Biochemist: A tryptophan lies among the helices that form this site on Cmr5, a CRISPR type III-B protein from Pseudothermotoga hypogea.

The target sequence is: MRNLELEMARRAMEKVKEVANEAQSKQEYLTLARKLGSMIIQNGLIGTIAYLKNKSQGSVILGHLNELVSQQIPVDISKPESVPERDYFKVQAVALEASKWLKRYAEILLKE

The starting 63-residue minibinder is: SIETLLGILKWILDFLYRIPDQYVIDKADKIRKRFLKAVKEKDKEEALKVHEEALDLAEEVQQ

Co-folded model of the target and the binder:
Amino acid sequence: MRNLELEMARRAMEKVKEVANEAQSKQEYLTLARKLGSMIIQNGLIGTIAYLKNKSQGSVILGHLNELVSQQIPVDISKPESVPERDYFKVQAVALEASKWLKRYAEILLKE
Amino acid sequence: SIETLLGILKWILDFLYRIPDQYVIDKADKIRKRFLKAVKEKDKEEALKVHEEALDLAEEVQQ
Repeated sequence: MRNLELEMARRAMEKVKEVANEAQSKQEYLTLARKLGSMIIQNGLIGTIAYLKNKSQGSVILGHLNELVSQQIPVDISKPESVPERDYFKVQAVALEASKWLKRYAEILLKE
Repeated sequence: SIETLLGILKWILDFLYRIPDQYVIDKADKIRKRFLKAVKEKDKEEALKVHEEALDLAEEVQQ
């Protein structure tokens, strides 16, 4: 039986490793990764996506979040209008789990 | 942090120890011992390497 959380953990580690190899972007990504979960809880997924689109590393972490979510639900959250209304809270819950994995590995790999 | 890495490893090892396959259990034990040694020696590079080996094993047993 597939362990979807294990797959998410692996993919999150891979994406954060890519950031670790780009020295000039690490601190902004880590800051965003630390906030991501609480933003989704407080402002919802759509509000979080809008916020990320206005930040210099926001498109990077939004892309990572989208990759992790799309492994479980075939949606493109960078285009939130494409997410069916009936699936929104499921997609948001998966995005929240993905944000936790991105934060964990960001703190392991990017913290100096 | 080493604590975050330990927490993730514990989660992976808990999964591996439930596999009814002595080869998997023996490899999980070696991974656990190597990780504990890396922590004792403050060898973050070895700890990360062992962490990746644990993920590799967990993915292998799912295939």

Structural biologist: All the structures and binding effects here come from computation, not measurement. Each trial mutates the best binder so far, the incumbent, and is compared with it.

Biochemist: Which way does affinity move with L5V?

Structural biologist: Downward, in the prediction. Binder residue 5, in helix 1, touches target Ile108 as either leucine or valine, but the shorter valine may cover it less well. Binder Phe15 also loses target Leu6, though helix 3 gains contacts.

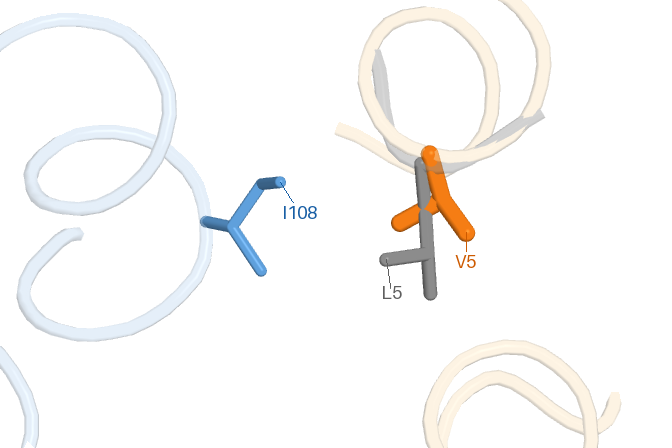
L5V beside target Ile108, with the old side chain gray, the new one orange and target residues blue. These views use one predicted model apiece and draw its polar contacts as dashes; the text counts only contacts that most of the models share.

Biochemist: Characterise the effect of I8W.

Structural biologist: Very unfavourable for predicted binding. Binder Ile8, in helix 1, rests against the target's tryptophan, Trp101, and Tyr105. The variant has no reliable docked arrangement, perhaps because an indole is too bulky there.

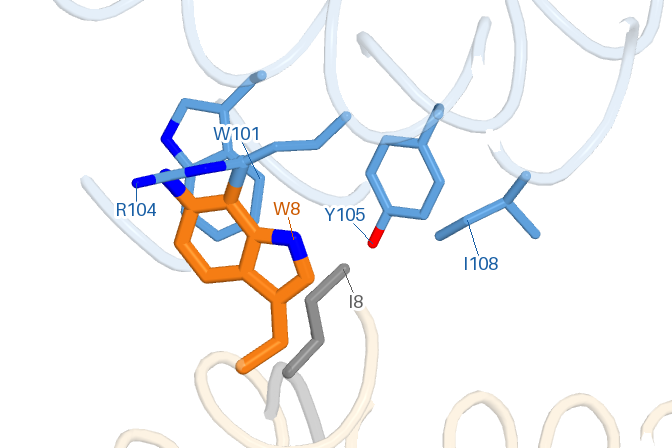
I8W with target Trp101, Arg104, Tyr105 and Ile108.

Biochemist: Does the I8K, H51Q variant gain or lose affinity?

Structural biologist: It is predicted to lose a great deal, and cannot be placed confidently. Binder His51, in helix 3, normally lies against target Tyr105 and hydrogen-bonds to it. Both mutations alter that tyrosine's partners, so neither takes the blame alone.

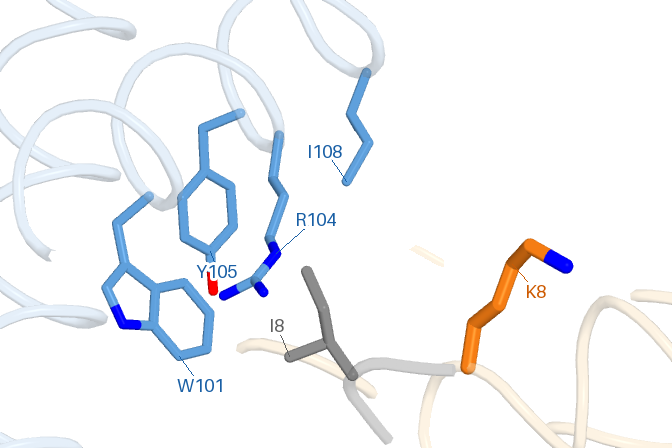
I8K, laid onto the earlier design's pose, with target Trp101, Arg104, Tyr105 and Ile108.

Biochemist: Does I8Q reduce binding?

Structural biologist: Yes, sharply, in the model, and the docking is uncertain. Glutamine is near isoleucine in size, but its polar amide probably makes a poor partner for the target's aromatic rings.

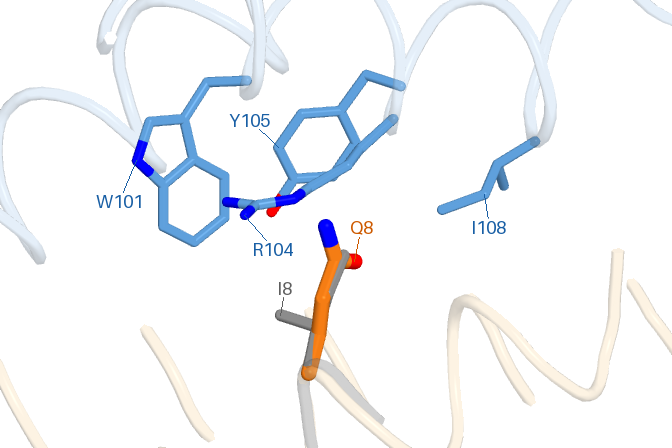
I8Q with target Trp101, Arg104, Tyr105 and Ile108.

Biochemist: Where does affinity go with E52D and A58L?

Structural biologist: Far downward, as computed, with no dependable complex. In binder helix 3, Glu52 touches target Met13 and forms a salt bridge with Lys17, while Ala58 meets target Leu6. Aspartate might fall short, or leucine might crowd the interface.

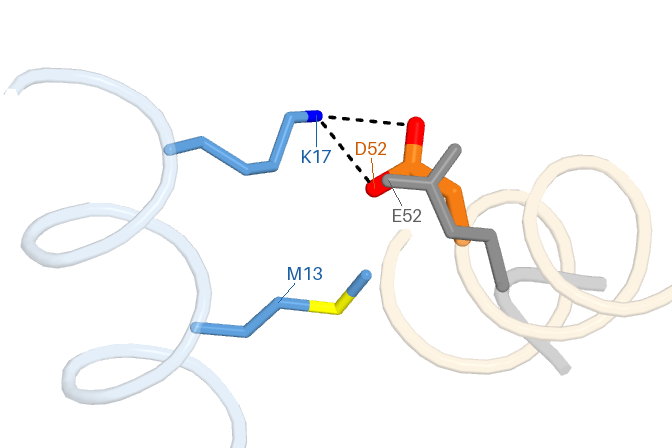
E52D with target Met13 and Lys17.

Biochemist: How would you characterise I8R?

Structural biologist: As strongly unfavourable in the prediction, with the binder's position unresolved. Arginine replaces a hydrophobic contact with a charge near target Arg104, which is plausibly costly.

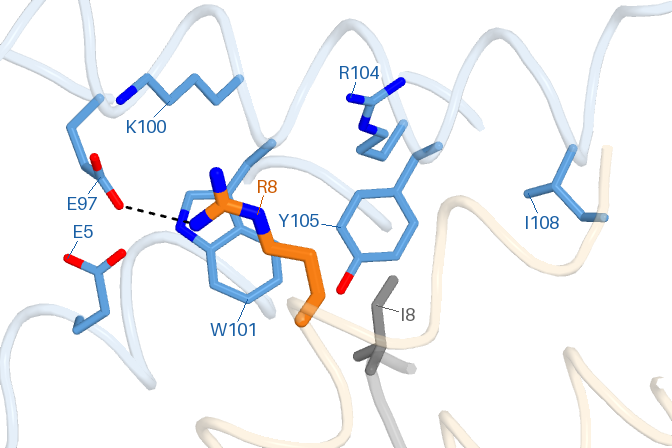
I8R with target residues including Trp101, Arg104, Tyr105 and Ile108.

Biochemist: Tell me whether I8K with I31L gains or loses affinity.

Structural biologist: It loses heavily, by prediction, and no placement is trustworthy. Binder Ile31, in helix 2, has no regular target contact. Given the other polar replacements of Ile8, I suspect the lysine, though it is not isolated.

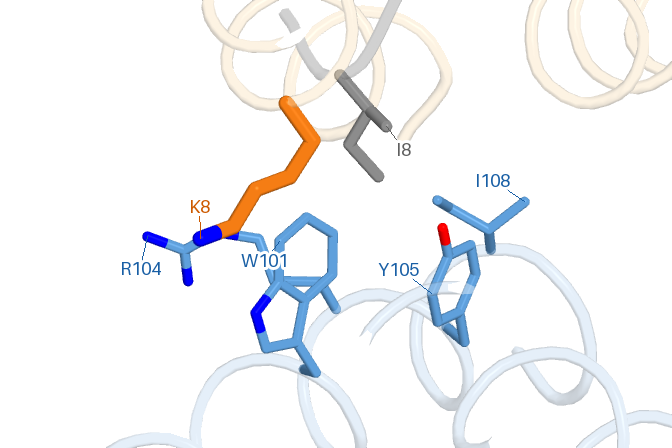
I8K with target Trp101, Arg104, Tyr105 and Ile108.

Biochemist: Is binding reduced by A58R?

Structural biologist: Yes, the computed loss is large, and the binder finds no convincing fit. Its small Ala58 sits against target Leu6. Since the variant with leucine here also fares badly, room may be limited.

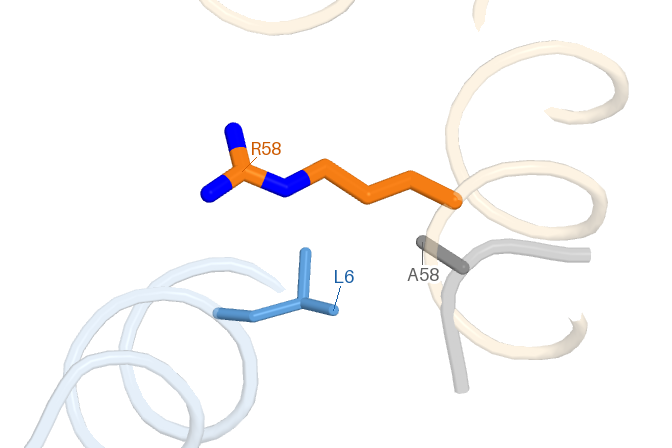
A58R beside target Leu6.

Biochemist: In which direction do I8Y and F15L take affinity?

Structural biologist: Steeply downward, in the model. Binder Tyr8 contacts target Arg104 and Ile108 instead of Trp101 and Tyr105. Further along helix 1, residue 15 trades target Leu6 for Arg2. Both leave their original hydrophobic partners, and either could be responsible.

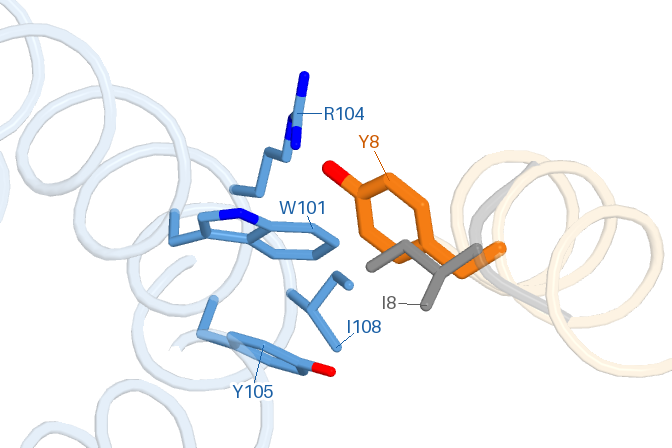
I8Y with target Trp101, Arg104, Tyr105 and Ile108.

Biochemist: Describe the effect of I8M with E59I.

Structural biologist: Neutral: predicted binding is about the same, so the incumbent stays. Binder Met8 keeps target Trp101 and Tyr105 and adds Ile108, suggesting that a flexible nonpolar chain fits. In helix 3, Ile59 gives up glutamate's salt bridge to target Arg10 but touches Leu6, Glu7 and Arg10, while binder Glu52 now pairs with that arginine. Gains and losses may cancel.

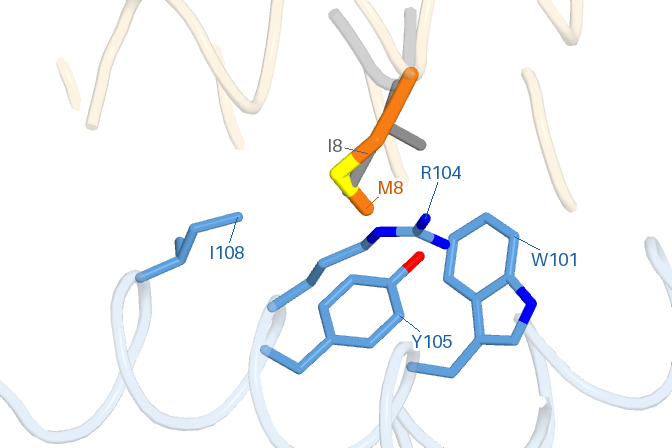
I8M with target Trp101, Arg104, Tyr105 and Ile108.

Biochemist: Is affinity gained or lost with E52D and L55D?

Structural biologist: Much is lost in the prediction, along with any clear binding mode. Binder Leu55, in helix 3, lies against target Arg10 and Met13. Aspartate probably serves that packing poorly, although shortening Glu52 may contribute.

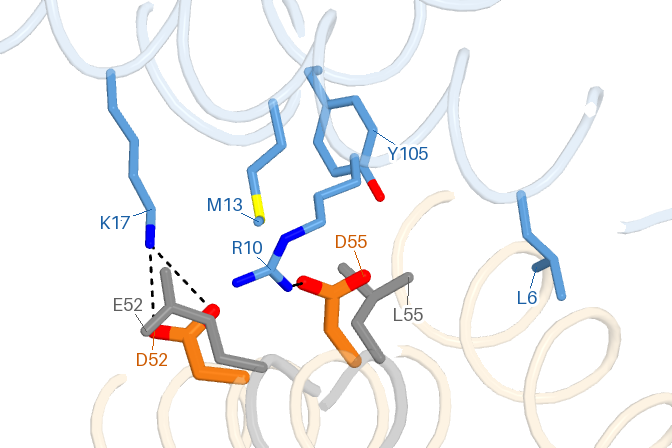
L55D and E52D with target Leu6, Arg10, Met13, Lys17 and Tyr105.

Biochemist: Do H51T and D56S reduce binding?

Structural biologist: Yes, greatly, as modelled. Binder Thr51 loses histidine's hold on target Tyr105, and Ser56 offers target Arg10 a hydrogen bond in place of a salt bridge. Hydrophobic contacts from binder Phe15, Leu48 and Leu55 also disappear, suggesting wider loosening.

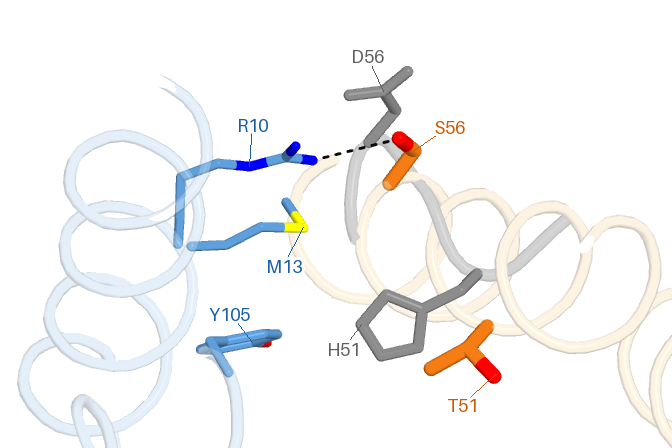
H51T and D56S with target Arg10, Met13 and Tyr105.

Biochemist: Which way does affinity move with E52R and E59A?

Structural biologist: Upward, in the prediction, making this the incumbent. Binder Arg52 still touches target Met13 but now faces Lys17 with a like charge. Ala59 keeps contact with target Arg10 without the salt bridge. Losing those charge pairs does not explain a gain.

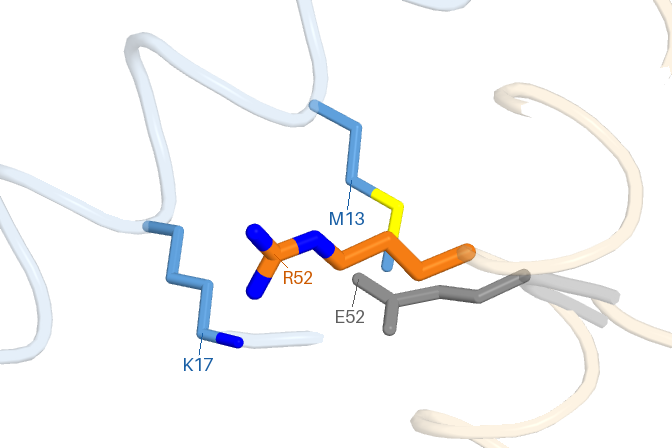
E52R with target Met13 and Lys17.

Biochemist: Characterise W11G.

Structural biologist: Very unfavourable: modelled binding suffers badly. Binder Trp11, in helix 1, spans target Glu5, Leu6, Ala9 and Trp101, whereas glycine only grazes Met1. That removes a broad packing surface and may also destabilise the helix.

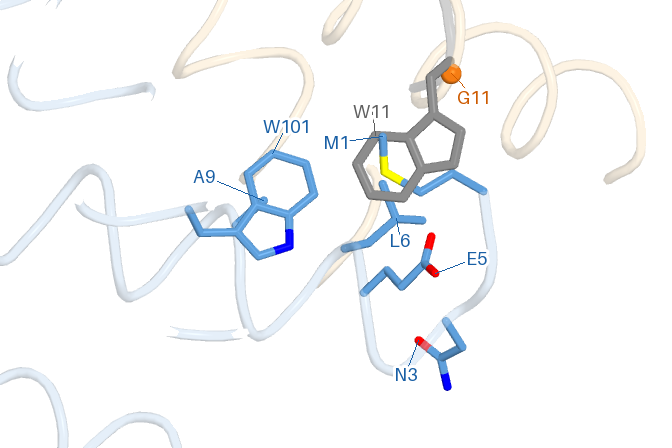
W11G with target residues including Glu5, Leu6, Ala9 and Trp101.

Biochemist: Does the I12V, L55M variant gain or lose affinity?

Structural biologist: It is expected to lose substantially. Binder residue 12 still touches target Leu6, and Met55 keeps target Arg10 and Met13 while adding Ala9. Binder His51 loses target Met13 and Ala58 gains Leu6, but these shifts hardly account for so large a drop.

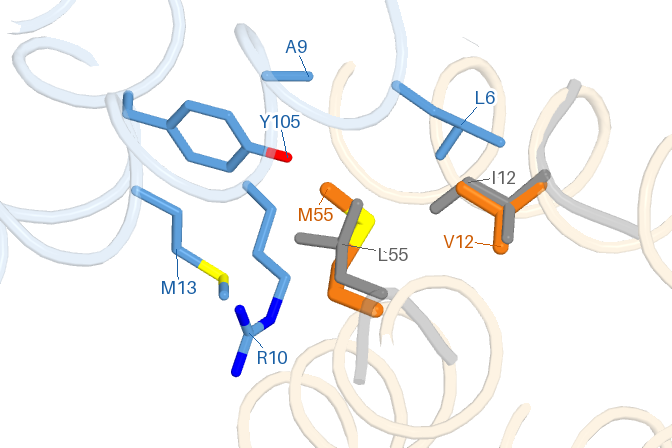
L55M and I12V with target Leu6, Ala9, Arg10, Met13 and Tyr105.

Biochemist: Does D21R reduce binding?

Structural biologist: No, predicted binding holds about level, and the incumbent remains. This binder loop position makes no lasting target contact with either side chain, which probably explains why reversing its charge matters little.

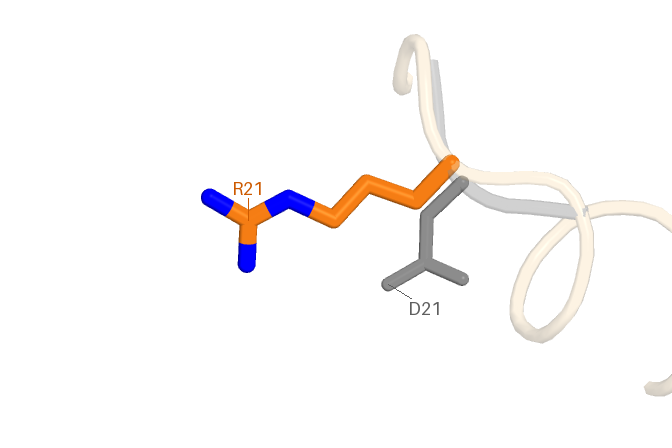
D21R, with no target residue close enough to draw.

Biochemist: Where do S1N and F15M send affinity?

Structural biologist: Far downward, as computed. The binder's first residue only brushes the target either way. Phe15 rests against target Asn3 and Leu6, which methionine scarcely reaches, and binder Trp11 and Ile12 lose contacts too. The missing ring is the likelier cause, though it is not tested alone.

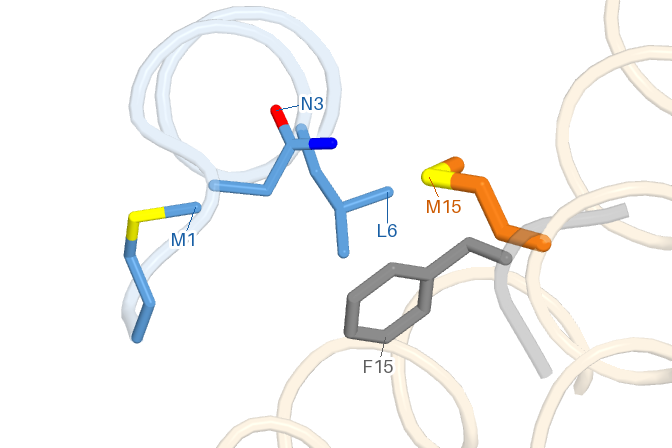
F15M with target Met1, Asn3 and Leu6.

Biochemist: What is the effect of A59E?

Structural biologist: Unfavourable: predicted binding weakens. The restored binder glutamate touches target Arg10 without a salt bridge and sits near target Glu7, which may repel it. This isolates position 59: with Arg52 present, alanine is preferred to glutamate.

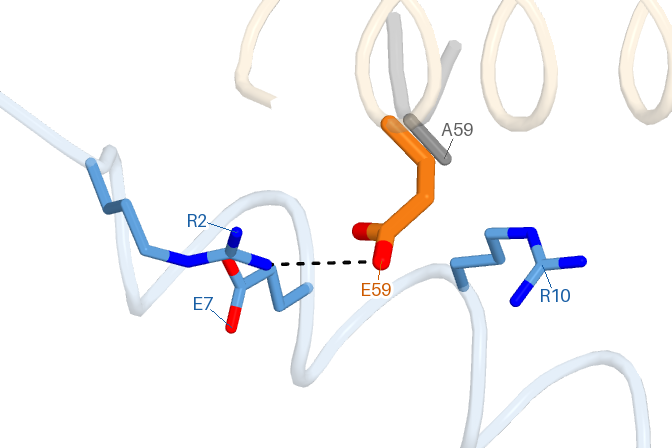
A59E with target Arg2, Glu7 and Arg10.

Biochemist: Tell me whether L9M gains or loses affinity.

Structural biologist: It gains predicted affinity and becomes the incumbent. Neither leucine nor methionine at this helix 1 position stays in contact with the target. An effect on the binder's own packing is possible, but the contacts offer no explanation.

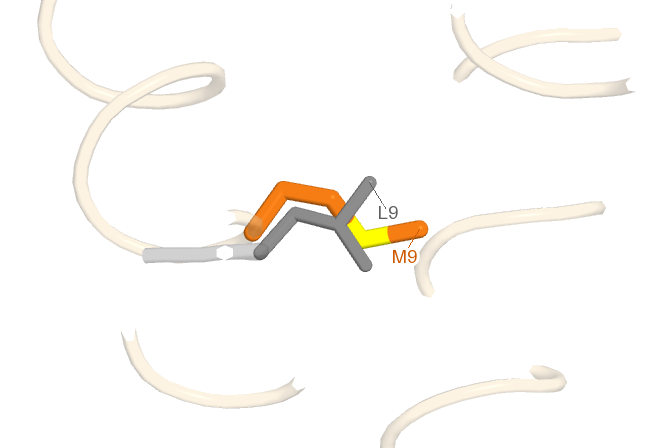
L9M, with no target residue near enough to draw.

Biochemist: Which design is best overall?

Structural biologist: The one carrying L9M, E52R and E59A. It is predicted to bind far better than the starting design, with a confidently modelled interface.

Its sequence is: SIETLLGIMKWILDFLYRIPDQYVIDKADKIRKRFLKAVKEKDKEEALKVHREALDLAAEVQQ

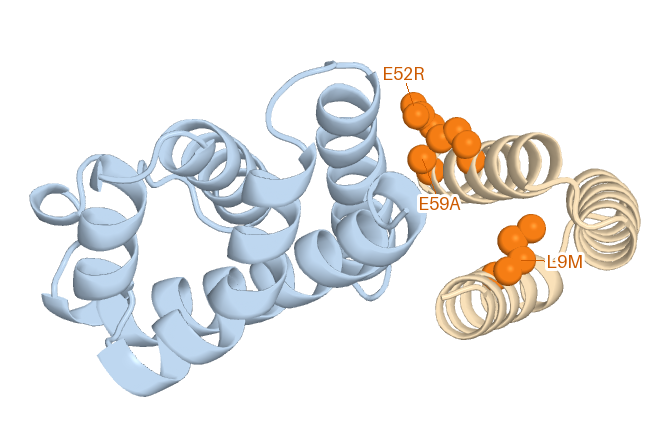
The final complex, with the target pale blue, the binder pale orange and side chains that differ from the start as orange spheres.

Biochemist: What does this target want from a binder?

Structural biologist: The predictions favor hydrophobic packing from binder helices 1 and 3. In helix 1, that means Leu5 against target Ile108, an aliphatic residue 8 against Trp101 and Tyr105, and the broad Trp11 reaching Leu6 and Trp101. Phe15 on target Leu6 also looks worth keeping.

In helix 3, they favor a small residue 58 beside target Leu6, and alanine over glutamate at 59, near target Glu7. Paired mutations suggest keeping binder His51 on target Tyr105, Leu55 against Arg10 and Met13, and Asp56 paired with Arg10. Met9 helps for unclear reasons, while Arg52 has no demonstrated benefit of its own.

They argue against polar, charged or bulky aromatic residues at binder position 8, shrinking Leu5 or Trp11, and enlarging Ala58. Nor should an acid be assumed to help just because a target arginine is close, since a neighbouring glutamate may oppose it.